A nanobody against a BIG2 domain-containing protein

The surface this nanobody covers is a patch of strands and loops on a BIG2 domain-containing protein from a Lachnospiraceae bacterium. It is rich in aspartate and glutamate, with isoleucine, tryptophan and tyrosine among them. All structures here are computed, so every effect on binding is a prediction rather than a measurement.

Target sequence: MKKYAALLVLSLALAGCGKETDYVKSMELDEKNITVETDDIEDVEVRVEIVGNASREVTAVSSDPSLVSVEAWEDDEEPGLSYVDLETFEGTGEAEVTITSVGKDKNDREITEKVKVTVVDTPLEDDEDEAE

Starting nanobody: EVQLVESGGGLVQAGGFLRLSCELRGSRASAVPVAWFRQAPGKEREFVAGMRGSTEYAEFVKGRFTISRDNAKSTVYLQMSSLKPEDTAIYFCARLRPGGGFTPSDSAHYWGRGTQVTVSS

Predicted structure:
Amino acid sequence: MKKYAALLVLSLALAGCGKETDYVKSMELDEKNITVETDDIEDVEVRVEIVGNASREVTAVSSDPSLVSVEAWEDDEEPGLSYVDLETFEGTGEAEVTITSVGKDKNDREITEKVKVTVVDTPLEDDEDEAE
Amino acid sequence: EVQLVESGGGLVQAGGFLRLSCELRGSRASAVPVAWFRQAPGKEREFVAGMRGSTEYAEFVKGRFTISRDNAKSTVYLQMSSLKPEDTAIYFCARLRPGGGFTPSDSAHYWGRGTQVTVSS
């Protein structure tokens, strides 16, 4: 007779499913737009804050690994600090690197951030330096 | 521009000690994955030790060599002890490629110029 009771129970169950004491509070990047020369390696720093015992790890995926290859790894001294290394090759262009928290936020969702990586040829640095 | 600068090589008696240094210059990051490789005359470069968050060692040097890092100086060290004539080689540090293994063809993007280690019997 009371369909509202069944719906309310389902809503409360979903609200109580997650571990409200263990979650990723935030994930912050030091840069979200970076220009890198061809045949180079740079990095992006990623800081993950947690509550309780959530994972501080991150993963990284490149939209074009032949243009920009990526690897995430954790600092051995600062908890929650990771580096996302960006290696470039001979090509120029743009790629998008998606950085994703391994742990979930308090709404049981991954935190995702994107980095726009622009790969350029080594600039000519002689314009005014040669004049001197 | 990114550079890797090795130092600390030289001539040493068997059983002796050396500490090699690899300084990373020209990068905004002070903490990067680095490995040491070596190349004896007529041989291919081979992996010695690396740091990628954690440390890894080739089996032939485990227990005799220690890799470490000082992020404030952007420097990675290779502490070499109990040196043998077989350790005679040019030692190179290299910036490791993302997702690469430890072989020379797959593992390194930047190489230093190398530093000679000679162990006399």

Numbering runs sequentially along each chain, without antibody conventions. Every mutation is in the binder and is made on the incumbent, the best design so far.

The first design changes H to E at position 109 in CDR3. The histidine lies against the target's D39, D40 and I41, hydrogen bonding to E87 and the D39 backbone. Predicted affinity falls. The binder's placement becomes uncertain, probably because the new carboxylate repels its acidic neighbors.

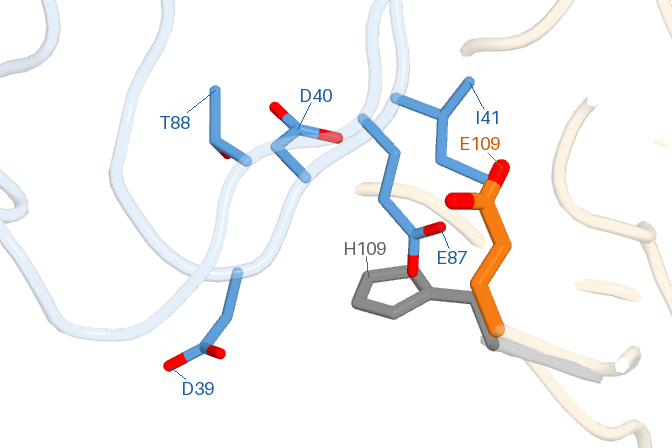
H to E at 109, overlaid on the earlier pose near target D39, D40, I41 and E87, with the old side chain gray, the new orange and the target blue. Throughout, dashed lines are the polar contacts of just the one model drawn; the text follows the consensus of the predictions, so the two can differ.

Next comes A to Y at position 108, a CDR3 residue with no lasting target contact. The mutation is predicted to be helpful, and this design becomes the incumbent. The tyrosine also stays clear of the target, so contacts do not explain the gain.

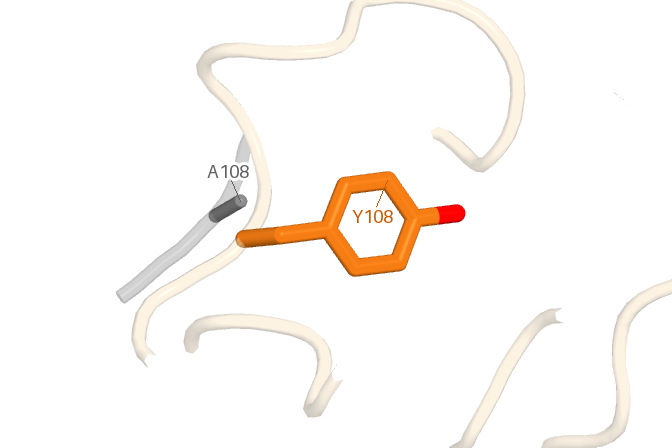
A to Y at 108, with no target residue close enough to draw.

One design combines A to S at position 29 in CDR1 with G to D at position 53 in CDR2. The alanine's backbone hydrogen bonds to target E42, while the glycine grazes W73, E74 and D76. Predicted affinity decreases sharply. No reliable arrangement emerges. Aspartate may clash with the nearby acids, but the two effects cannot be separated.

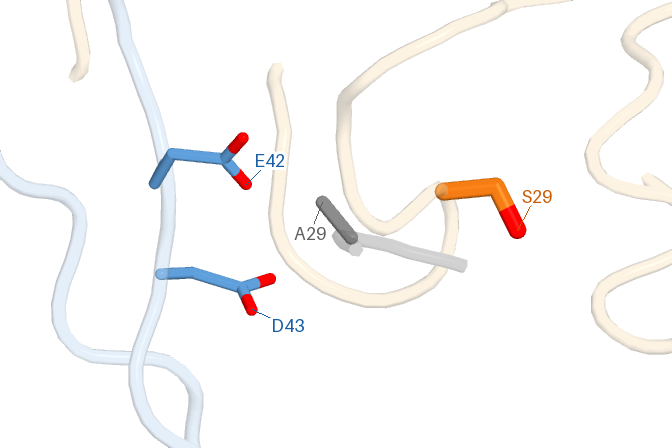
A to S at 29, overlaid on the earlier pose beside target E42 and D43.

Another pairs S to G at position 27 in CDR1 with R to Y at position 97 in CDR3. The serine hydrogen bonds to target E42, and the arginine forms a salt bridge with E87. The pair is predicted to destabilize the complex greatly. Docking becomes doubtful, perhaps through loss of the hydroxyl, the positive charge or both.

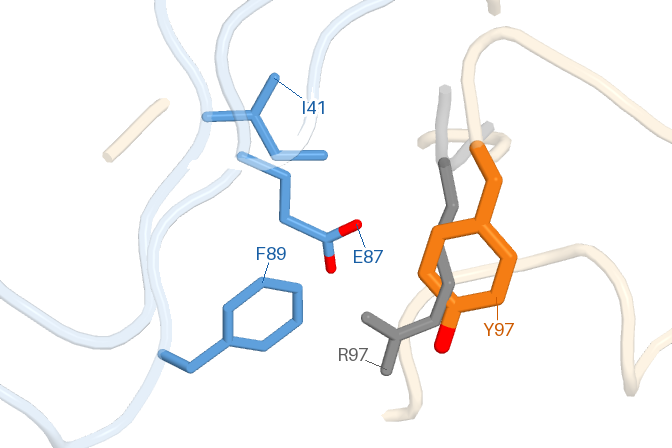
R to Y at 97, overlaid on the earlier pose near target I41, E87 and F89.

In CDR3, P to V at position 98 replaces a ring resting on target V70, E71, D85 and E87. Predicted affinity decreases. Valine keeps those neighbors, adds S69 and, having the amide hydrogen that proline lacks, makes a backbone hydrogen bond to E87. However, binder R28 loses a salt bridge to target D30 and binder H109 its bond to D39, which may outweigh the gain.

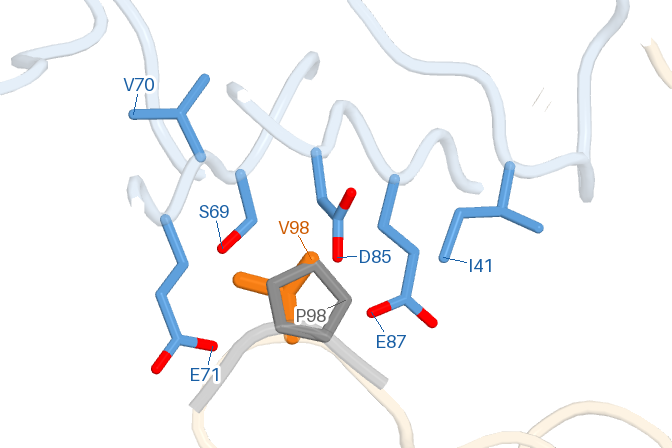
P to V at 98 among target S69, V70, E71, D85 and E87.

G to Y at position 53 alters the glycine that skims target W73, E74 and D76. This is predicted to be very harmful. The model finds no convincing fit. Together with the aspartate design, this suggests little room for a side chain, or a loop shape that needs glycine.

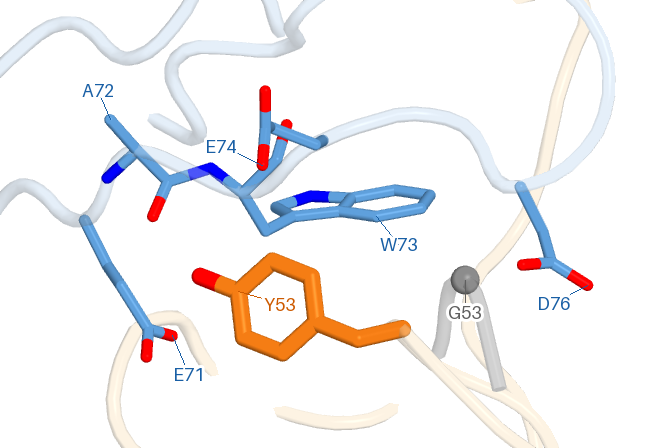
G to Y at 53, overlaid on the earlier pose near target W73, E74 and D76.

With S to D at position 27, the mutated residue is again the serine bonded to target E42. Predicted affinity falls. Aspartate only brushes I41, while binder R28 loses its links to target D30 and D43, and binder H109 its bond to D39. Replacing a hydrogen bond donor with a negative charge probably disfavors the approach to E42.

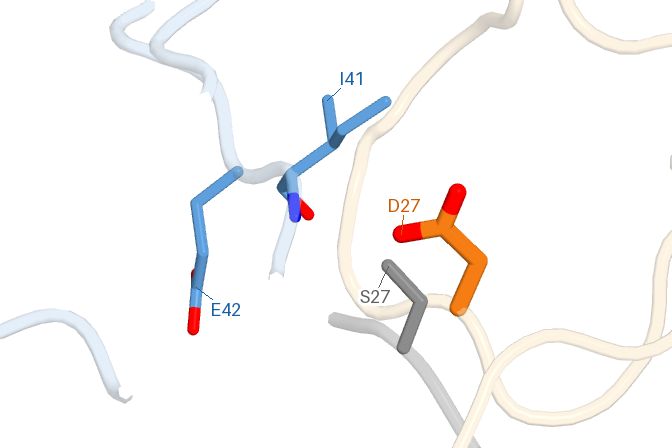
S to D at 27 beside target I41 and E42.

V to L at position 32 enlarges a CDR1 residue in faint contact with target W73. The change is predicted to destabilize the complex. Leucine does pack against W73, but the binder shifts: its A29 settles on target E42, its A31 leaves Y83, and its R28 releases D30 and D43. The extra bulk seems to cost more than it gains.

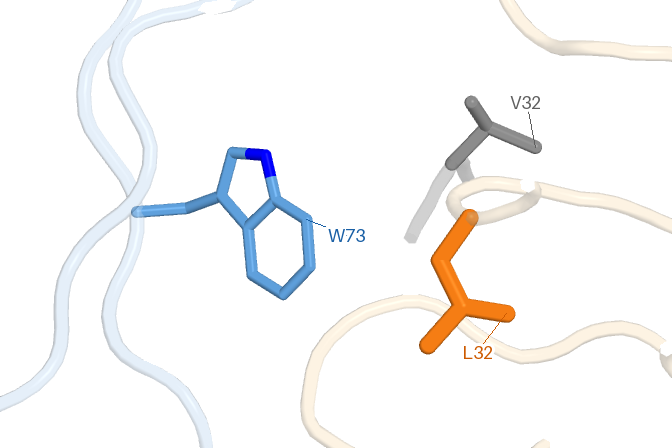
V to L at 32 beside target W73.

L to H at position 96 changes a CDR3 residue that lightly touches target I41. Predicted affinity decreases. Histidine grazes E71 instead, CDR1 rearranges its contacts, and binder H109 loses its bond to target D39. The leucine may matter mainly for positioning the loops.

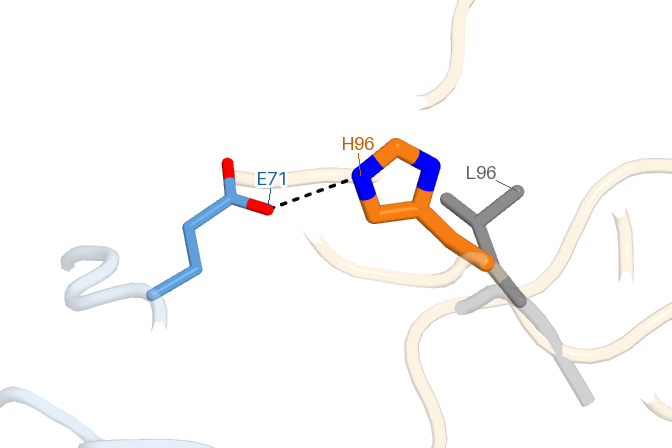
L to H at 96 near target E71.

P to H at position 98 returns to the proline on target V70, E71, D85 and E87. Predicted affinity falls steeply. The binder has no well-defined placement, suggesting that an imidazole ring is too bulky here.

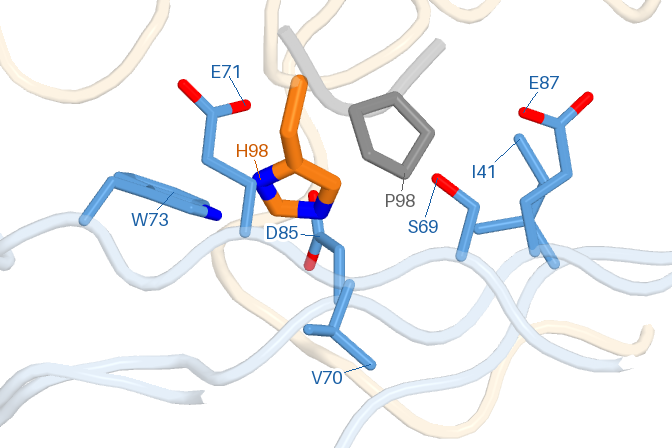
P to H at 98, overlaid on the earlier pose among target V70, E71, D85 and E87.

A to Q at position 29 lengthens the residue whose backbone bonds to target E42. Predicted affinity rises, making this the incumbent. Glutamine lies along E42 and D43 and hydrogen bonds to D43. Its neutral amide likely suits these acids because it donates hydrogen bonds without adding repulsion.

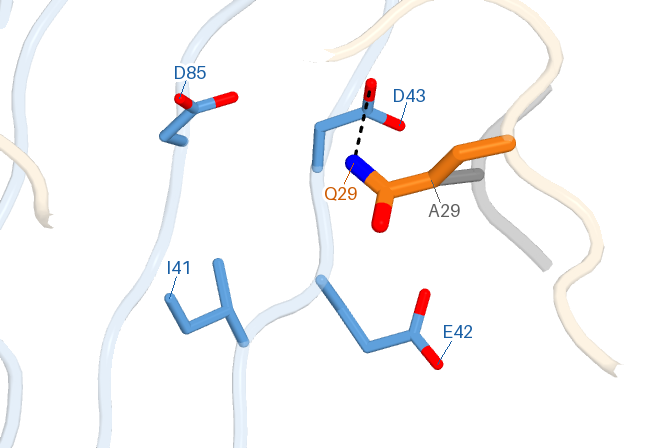
A to Q at 29 near target I41, E42 and D43.

P to V at position 98 now appears with T to S at position 103, also in CDR3. The proline contacts target V70, E71, D85 and E87, while the threonine has no persistent partner. The combination is predicted to stabilize the complex, and both mutations are kept. Valine packs against S69, V70, D85 and E87, with a backbone bond to E87, and serine makes no steady contact. Since valine alone was predicted to be harmful earlier, the difference could come from binder S103, the newly present Q29, or both.

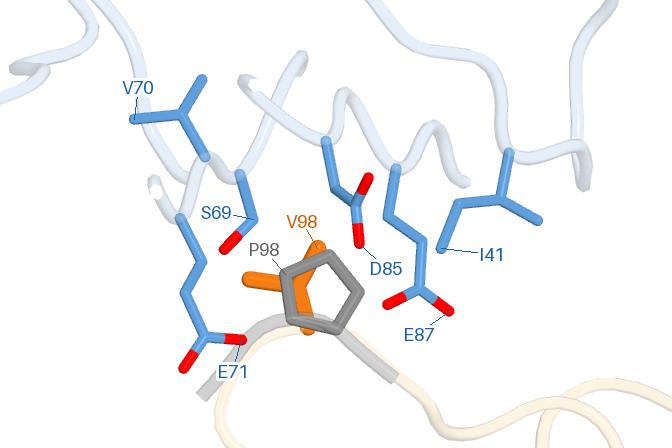
P to V at 98 among target S69, V70, D85 and E87.

P to S at position 33 in CDR1 accompanies V to L at position 98. The proline rests on target W73, and the valine sits by S69, V70, D85 and E87. Together they are predicted to be severely harmful. The docking is unreliable. Leucine may crowd its site, or serine may cover W73 poorly; neither is tested alone.

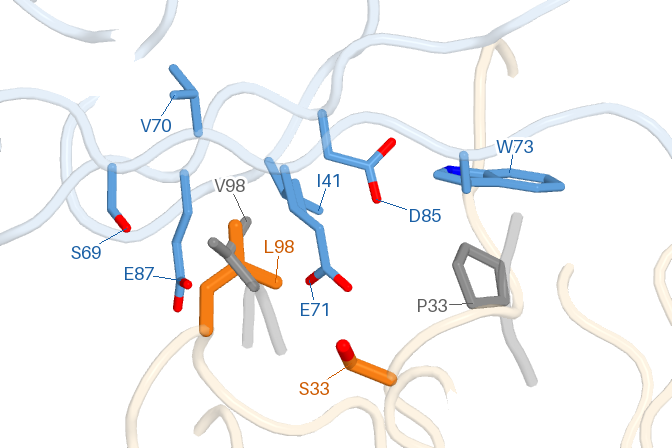
V to L at 98 and P to S at 33 near target V70, W73, D85 and E87.

P to T at position 33 changes only the proline on target W73. Predicted affinity increases, and the design takes over as incumbent. Threonine still packs on W73. Binder Q29 moves from target E42 and D43 to I41, and binder S27 gains hydrogen bonds to D40 and the I41 backbone. Removing proline's constraint may let CDR1 settle more favorably.

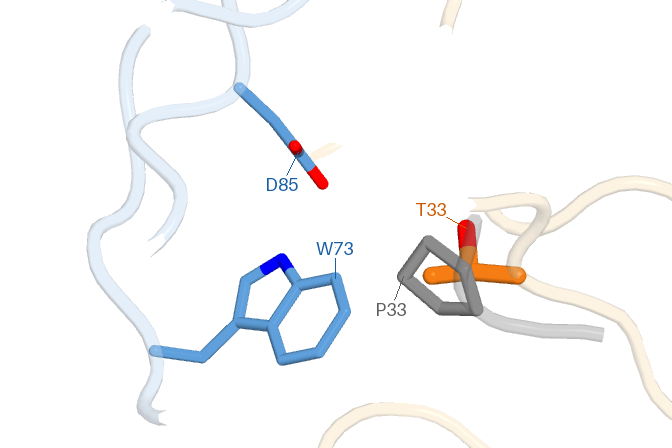
P to T at 33 near target W73 and D85.

Y to V at position 110 alters a CDR3 residue that initially touched target D40 and I41 but has no stable contact in the incumbent. Predicted affinity decreases markedly. Valine makes no steady contact either, yet the binder's N-terminus moves onto D40 and I41 as its S27 and Q29 lose their hold there. The aromatic ring may support the interface indirectly.

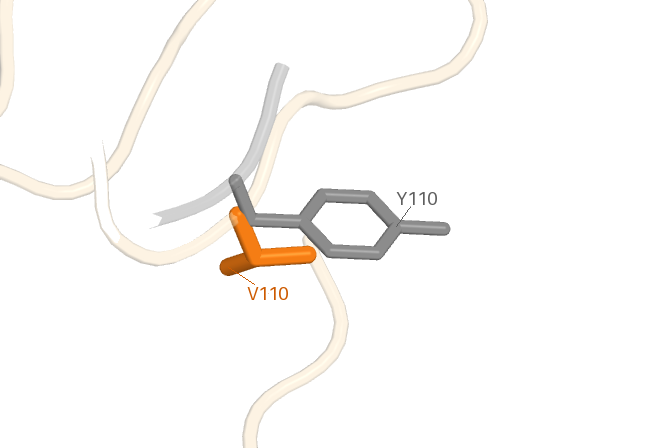
Y to V at 110, with no target residue close enough to draw.

R to Q at position 28 in CDR1 is combined with R to W at position 52 in CDR2. The former arginine lies against target E42 and D129; the latter packs on E71 and W73 and forms a salt bridge with E71. The predicted destabilization is large. No dependable complex forms in the model. Losing positive charge is a plausible cause, though neither mutation can be singled out.

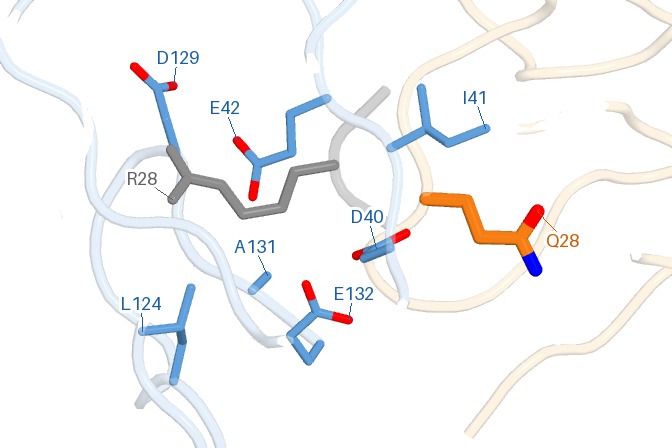
R to Q at 28, overlaid on the earlier pose near target E42 and D129.

A to E at position 31 replaces a CDR1 alanine tucked against target W73 and Y83, its backbone bonded to D43. Predicted affinity falls sharply. The binding position becomes uncertain, probably because a long, charged side chain fits poorly between aromatic rings near acidic residues.

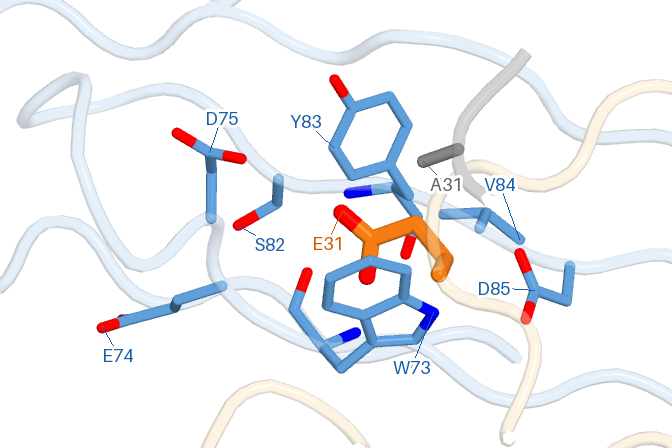
A to E at 31, overlaid on the earlier pose near target W73, D75, Y83 and D85.

The best design overall carries A to Q at position 29, P to T at 33, P to V at 98, T to S at 103 and A to Y at 108. Its modeled interface is well defined, and its predicted affinity is far above that of the start.

Final nanobody: EVQLVESGGGLVQAGGFLRLSCELRGSRQSAVTVAWFRQAPGKEREFVAGMRGSTEYAEFVKGRFTISRDNAKSTVYLQMSSLKPEDTAIYFCARLRVGGGFSPSDSYHYWGRGTQVTVSS

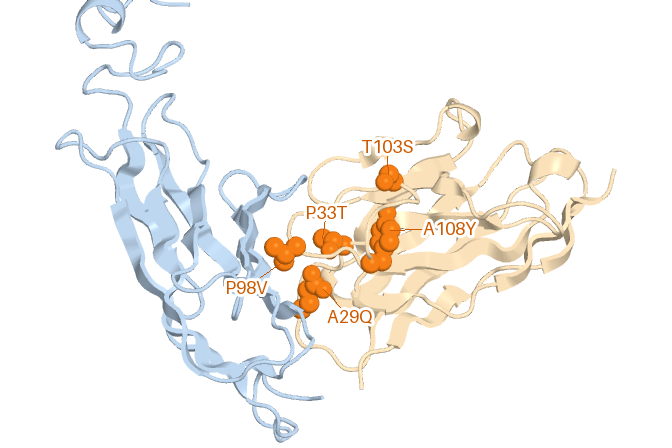
The final complex, with the target pale blue, the binder pale orange and the changed side chains as orange spheres.

The predictions favor a binder that meets this acidic surface with positive charges and hydrogen bond donors. Binder R52, framework R69, R95 and R97 pair with target E71, D75, D40 and E87, respectively. Binder S27, Q29, S30 and H109 supply uncharged or weakly basic polar groups along the target stretch from D39 to D43. Compact residues suit the close contacts: alanine at binder position 31 and threonine at 33 against target W73, glycine at 53, and proline or, in the right background, valine at 98. Tyrosines at 108 and 110 are favored even without steady contacts. The predictions argue against acidic residues at binder positions 27, 31 and 109, extra bulk at 32, 53 and 98, histidine at 96 and, less certainly, giving up interface arginines.